Side-chain preferences of a minibinder against a DUF305 protein

The target is a DUF305 domain-containing protein from Eubacteriales, or possibly one domain of it: MINDNEMLNYVLQNAEMGCNGISAVRKQLKDNRVDGVLCEQLIKYSKLYHCANTMLKRRGAEVHHVSPVTKAMTSYAANRDLKRDSSPSHIAEMMIKGNTMGVNKMARHMREYDGSDPQVTMLAKKMLDTEEENIGELKSYL

The starting design is a helical minibinder of 75 residues: MSKAEKIAAEIFKAMQDGDYDKVVDLIEENKDSDAITSVTEEDAKNIVNLILYLAKVALEKGDSEIFAMAFKLLS

A model of the two together, with the target as the first chain:
Amino acid sequence: MINDNEMLNYVLQNAEMGCNGISAVRKQLKDNRVDGVLCEQLIKYSKLYHCANTMLKRRGAEVHHVSPVTKAMTSYAANRDLKRDSSPSHIAEMMIKGNTMGVNKMARHMREYDGSDPQVTMLAKKMLDTEEENIGELKSYL
Amino acid sequence: MSKAEKIAAEIFKAMQDGDYDKVVDLIEENKDSDAITSVTEEDAKNIVNLILYLAKVALEKGDSEIFAMAFKLLS
Repeated sequence: MINDNEMLNYVLQNAEMGCNGISAVRKQLKDNRVDGVLCEQLIKYSKLYHCANTMLKRRGAEVHHVSPVTKAMTSYAANRDLKRDSSPSHIAEMMIKGNTMGVNKMARHMREYDGSDPQVTMLAKKMLDTEEENIGELKSYL
Repeated sequence: MSKAEKIAAEIFKAMQDGDYDKVVDLIEENKDSDAITSVTEEDAKNIVNLILYLAKVALEKGDSEIFAMAFKLLS
């Protein structure tokens, strides 16, 4: 079972990974049409991250960030994959694969969630909705 | 330092430096080491085994699966 603080940390980590993934891809881009949509999605993840972080701090809870190793490996993966194919379609496919893993993990956490704070429930649903929206936007570049 | 720790440290250093060709070389050089072949997703709860597990994923499934796997392992 997952309490309010644990759910907030899962939201924070998913948002942080969204930011890391987009930043890693954007570092490899040169005049790519997908950059605009990725920039907009980065802003959405950043807002979710800050909201989760603020709620955790107000509750006196510990904040559990994504590990530096995971961040570094994300950058490596983006470099290697985009070296082979940096087309907007390929970038969208790669981002969709990553975002889908995040959605699946959040969905499983939501099923295990037994917390009582409606603000936490609302934020977790907002995170899922944002991930699905972002995936949908990326599909138009496939 | 153990062999596993030395391998993981070299890979992580190369990743931090952005020397991704070196990351590829290090993974290939150590592809048959027990440090990489025996590591499991369950083991990836510490930083050394996380690095080694993701290297194993790169060898077995390809670089695009690392991107997805990083999302899977974030929590």

The site is largely helical. Binder helices 1, 2 and 4 lie along a stretch of the target that includes Val69, Met73, Tyr76 and Arg80, while helix 5 also reaches the surface around target Met17, Met94 and Gly98. All structures and changes in binding described here come from computation, not experiment.

The first mutant, Leu50Met/Leu54Lys/Leu74Ser, is a far poorer predicted binder than the start. The original leucines rest against target Val69, Met73 and the Gln13, Asn14 and Met17 patch, respectively. The mutant cannot be placed reliably on the target; lost hydrophobic contact is a plausible cause, but the swaps are not separated.

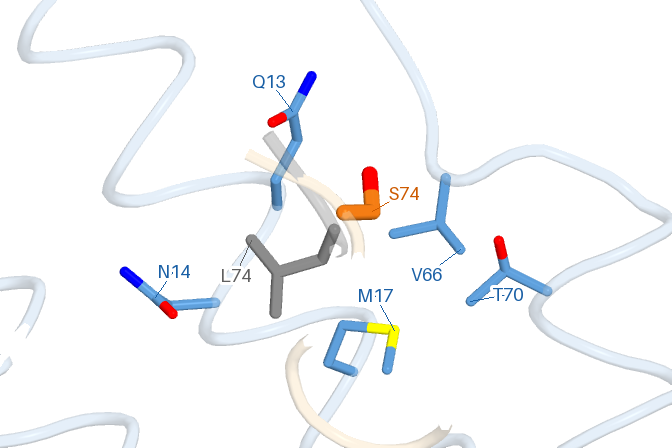
Leu74Ser near target Gln13, Asn14 and Met17, with the old side chain gray, the new one orange and target residues blue. The close-ups each come from a single predicted structure, whose polar contacts are dashed; the discussion ignores those that don't recur across predictions.

With Leu54His alone, predicted affinity also falls steeply. Again no dependable binding geometry emerges, which suggests that the position facing target Met73 needs a nonpolar side chain, something neither histidine nor lysine supplies.

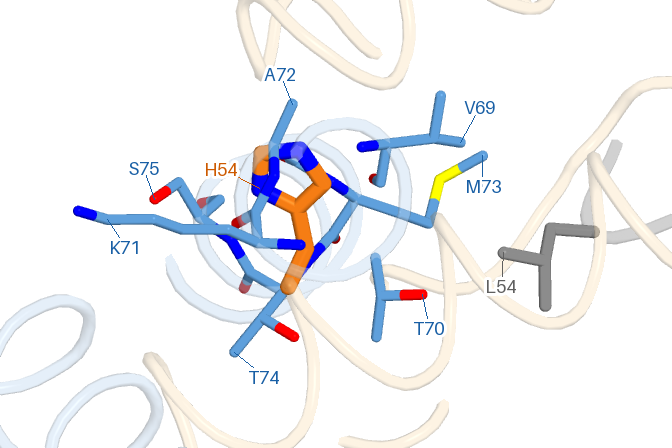
Leu54His, overlaid on the earlier design's pose, near target Val69, Thr70 and Met73.

Ile27Gln/Ala70Tyr/Phe71Val scores far below the start. Binder Ile27 and Ala70 originally only graze the target, whereas Phe71 lies against target Met17 and Gly98. The mutant's placement is too uncertain to show which swap matters.

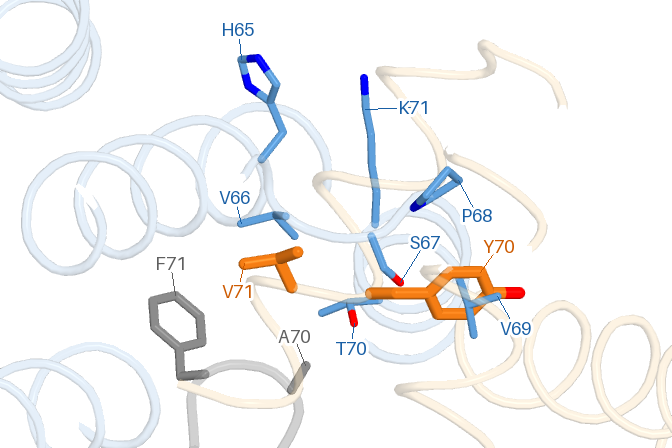
Phe71Val and Ala70Tyr, overlaid on the earlier design's pose, beside target residues His65 to Lys71.

Met15Leu makes predicted binding much stronger and becomes the running best. Both side chains sit in helix 1 against target Ala72, Met73 and Tyr76, so the local contacts do not explain the gain. Elsewhere, binder Asp63 gains a hydrogen bond to target Tyr76, while binder Asp21 loses its salt bridge to target Lys83.

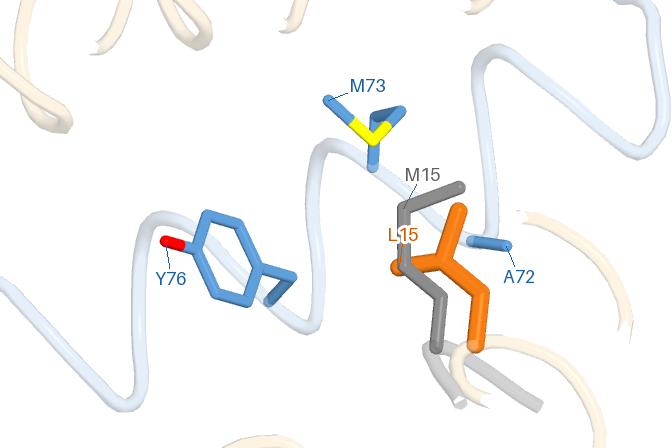
Met15Leu with target Ala72, Met73 and Tyr76.

Asp63Pro is predicted to be beneficial and is carried forward. The aspartate's hydrogen bond to target Tyr76 and salt bridges to Arg80 and Arg84 give way to packing against target Ala77 and Arg80. Proline often suits the beginning of a helix, so it may steady helix 5 enough to offset the lost polar contacts.

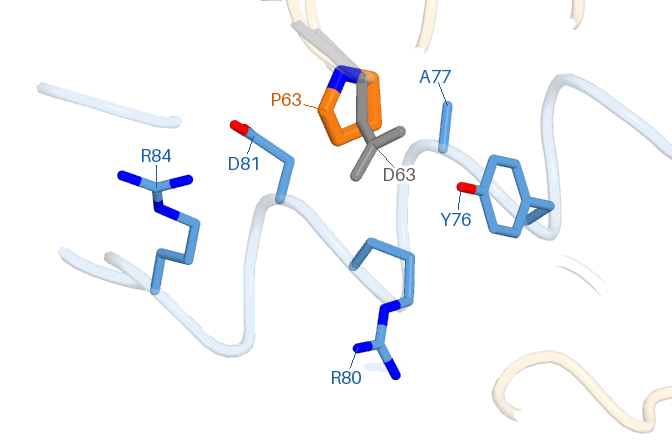
Asp63Pro with target Tyr76, Ala77, Arg80 and Arg84.

With Val24Asp/Phe71Trp/Leu74Ala, predicted affinity rises, giving a new running best. In helix 2, Asp24 replaces valine's packing with a hydrogen bond to target Tyr76 and a salt bridge to Arg80. Binder Trp71 keeps target Met17 and Gly98, reaches Gly18, Met95 and Asn99, and hydrogen bonds to Asn14; the glycines probably leave room for its broad ring. The smaller binder Ala74 touches target Met17 and Val66. No single swap can be credited.

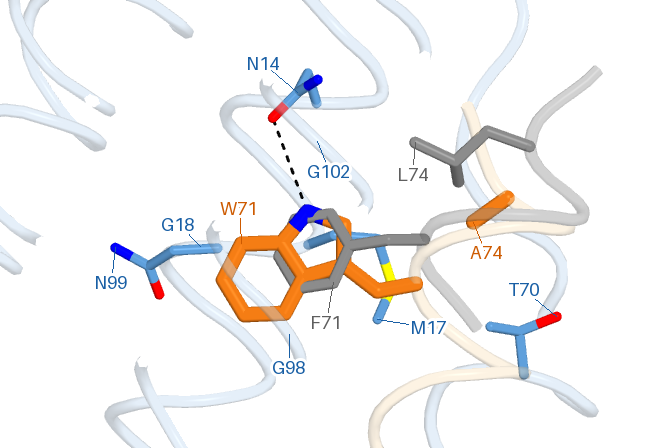
Phe71Trp and Leu74Ala with target Asn14, Met17, Gly18, Gly98 and Asn99.

Ala70Leu weakens predicted binding. In helix 5, alanine only brushes the target, whereas leucine presses on target Thr70, Met73 and Thr74. Binder Phe67 meanwhile loses target Gly98, and Trp71 trades target Met95 for Gly102, suggesting that the added bulk displaces these aromatic neighbors.

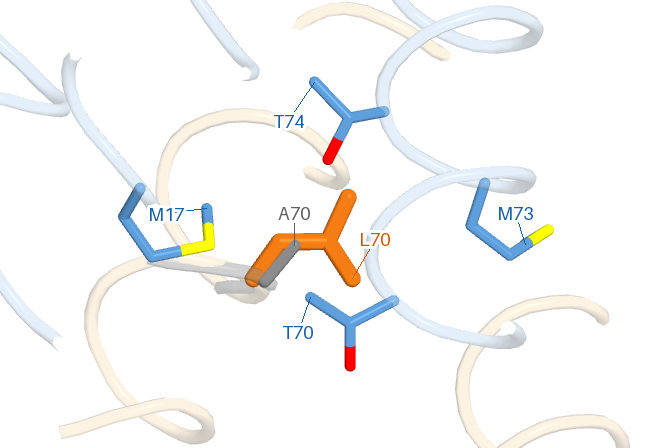
Ala70Leu with target Met17, Thr70, Met73 and Thr74.

Ala70Phe is predicted to be strongly deleterious. The ring meets target Met17, Thr70, Met73 and Thr74, but binder Phe67 again loses target Gly98, and Trp71 loses its hydrogen bond to target Asn14. The penalty appears to grow with size, consistent with the earlier mutant containing Ala70Tyr.

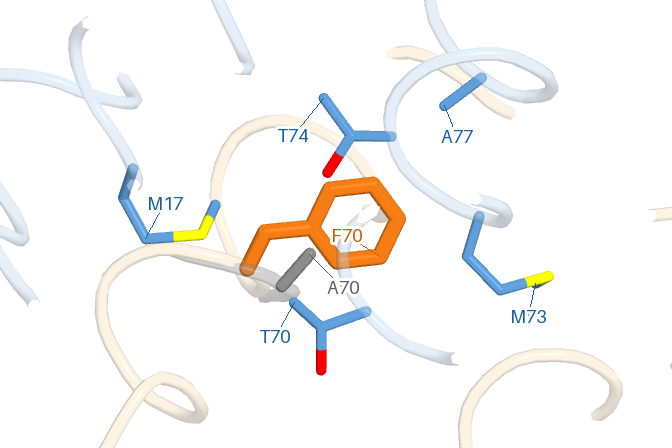
Ala70Phe with target Met17, Thr70, Met73, Thr74 and Ala77.

Leu50Ser/Ala55Ile/Phe67Val scores below the running best. Binder Phe67 spans target Gly21, Val25, Thr74, Met94, Met95 and Gly98, of which valine retains only Met94. Binder Ser50 lets go of target Val69, and position 55 stays peripheral. Either loss of hydrophobic packing could be responsible.

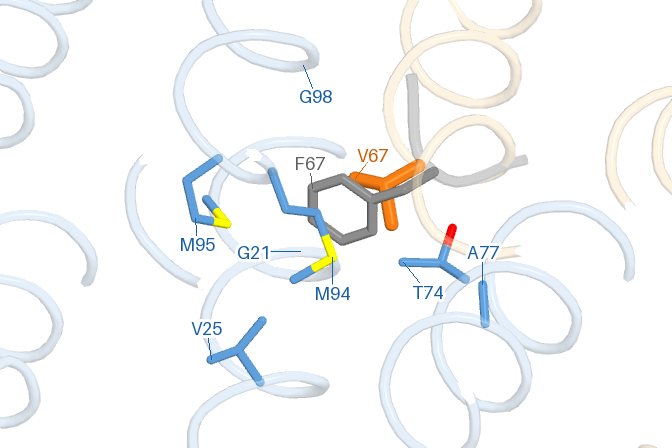
Phe67Val with target Gly21, Val25, Thr74, Met94, Met95 and Gly98.

For Trp71Thr, predicted affinity falls. Threonine touches only target Met101, giving up the hydrogen bond to Asn14 and the packing across Met17, Gly18, Met95, Gly98 and Asn99. A short side chain apparently cannot cover this surface.

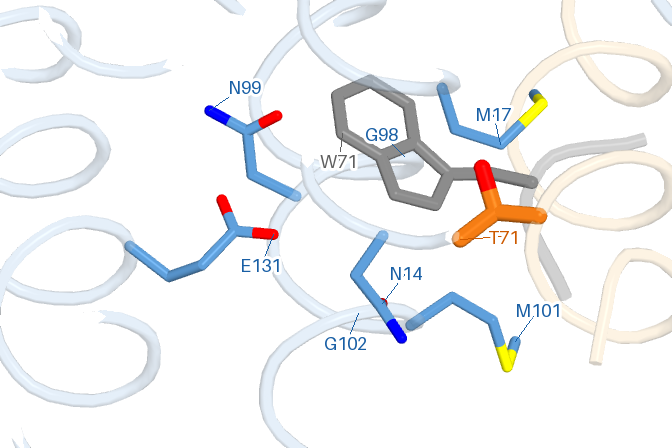
Trp71Thr with target Asn14, Met17, Gly98, Asn99 and Met101.

Tyr20Phe is predicted to be neutral and is not kept. Either ring in helix 2 lies against target Ser75, Tyr76 and Asn79, and the backbone hydrogen bond to target Arg80 persists, so the hydroxyl seems dispensable.

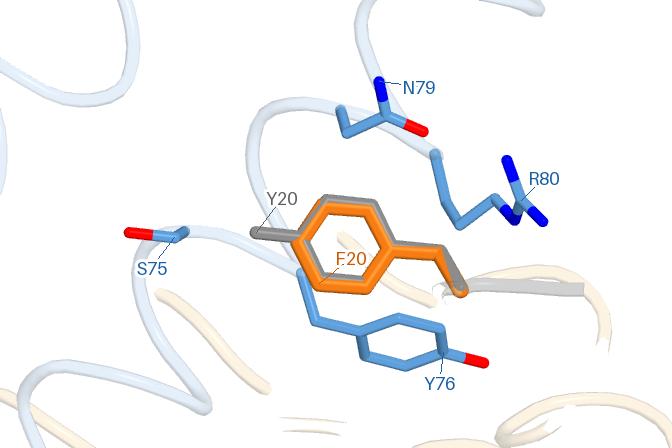
Tyr20Phe with target Ser75, Tyr76, Asn79 and Arg80.

Val23Ser leaves predicted binding about the same, and valine stays. Serine still contacts target Tyr76, suggesting that this helix 2 position tolerates a small polar residue.

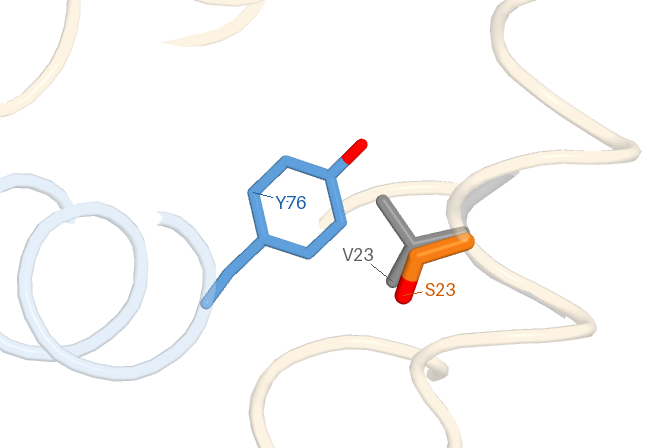
Val23Ser with target Tyr76.

Asp24Asn scores about level with the running best, which keeps its aspartate. Asparagine loses the salt bridge to target Arg80 but retains the hydrogen bond to Tyr76 and adds packing against it. The negative charge therefore appears unnecessary.

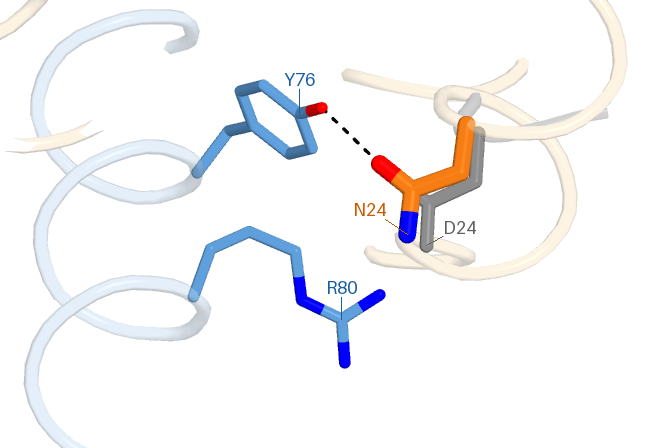
Asp24Asn with target Tyr76 and Arg80.

Ile47Asp/Ile66Val is a better predicted binder and takes over as the running best. In helix 4, Asp47 stays against target Val69 and adds a hydrogen bond to Ser67 in the adjoining target loop. Binder Val66 keeps target Ala77 but no longer reaches Tyr76. The new hydrogen bond may contribute, although neither swap is tested alone.

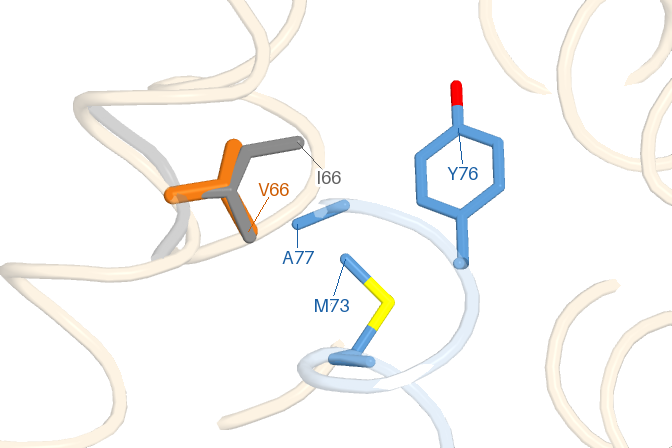
The binder's Ile66Val with target Met73, Tyr76 and Ala77.

With Pro63Leu/Val66Ala/Ser75Phe, predicted affinity is essentially unchanged, and none of the swaps is retained. The binder's terminal Phe75 adds contacts with target Tyr10, Gln13, Gly102, Lys105 and Met106, while binder Leu63 shifts toward target Tyr76 and Ala66 nearly loses target Ala77. Gains and losses may cancel, or the extra contact at the chain end may be worth little.

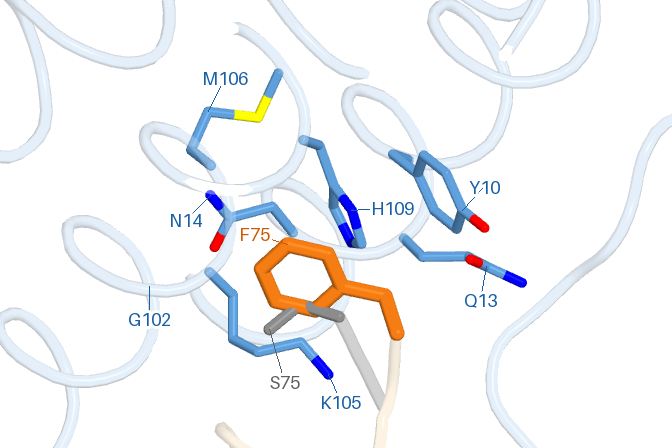
Ser75Phe with target Tyr10, Gln13, Asn14, Lys105 and His109.

Asp47Asn has no appreciable effect on predicted binding, so aspartate remains. Both residues hydrogen bond to target Ser67 and lean on Val69, implying that this contact does not depend on charge.

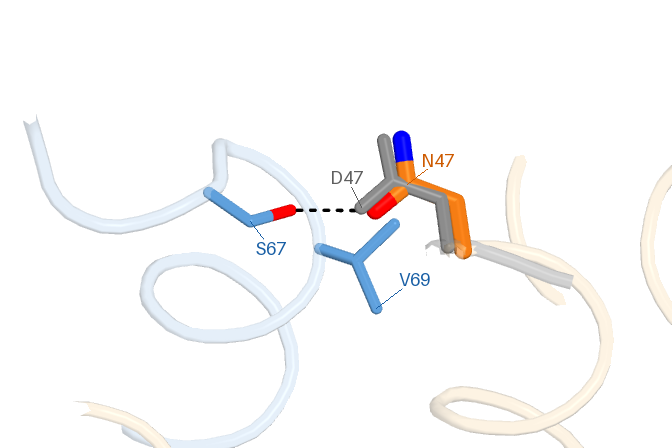
Asp47Asn with target Ser67 and Val69.

Leu15Met is predicted to be neutral, and leucine is kept. Both again contact target Ala72, Met73 and Tyr76. Reversing the earlier swap thus does not undo its large predicted gain; the advantage seems to depend on the rest of the binder, in a way the contacts do not reveal.

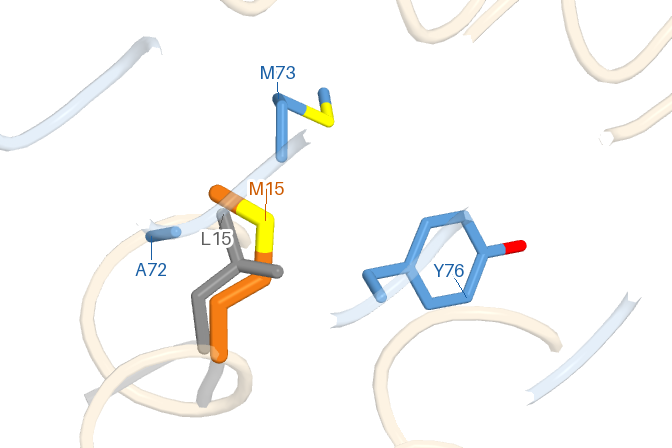
Leu15Met with target Ala72, Met73 and Tyr76.

The best design overall carries Met15Leu/Val24Asp/Ile47Asp/Asp63Pro/Ile66Val/Phe71Trp/Leu74Ala. It is a far better predicted binder than the start, with a confidently modelled interface.

Its sequence is: MSKAEKIAAEIFKALQDGDYDKVDDLIEENKDSDAITSVTEEDAKNDVNLILYLAKVALEKGPSEVFAMAWKLAS

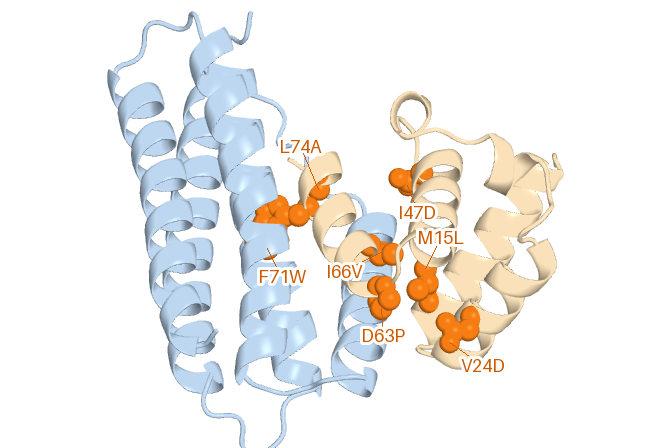
The final complex, with the target pale blue, the binder pale orange and side chains that differ from the start as orange spheres.

Against this target, the predictions favor large aromatic residues on binder helix 5: Phe67 against target Gly21, Val25, Met94 and Met95, and Trp71 across target Met17, Gly18 and Gly98, with a hydrogen bond to Asn14. They favor a small alanine between them at binder position 70, and proline over aspartate at 63. Along the target's Val69 to Tyr76 stretch, the preferred design presents hydrophobic Phe12, Leu15, Leu50, Ile51 and Leu54, with methionine equally acceptable at 15 in the final background.

At binder positions 24 and 47, either aspartate or asparagine supplies the modelled hydrogen bonds to target Tyr76 and Ser67, and positions 20 and 23 tolerate the modest swaps tried. The predictions disfavor bulk at 70, a polar or charged residue at 54 and a short side chain at 71. Shrinking Phe67 or making Leu50 polar also looks unfavorable, although that evidence comes only from combined swaps.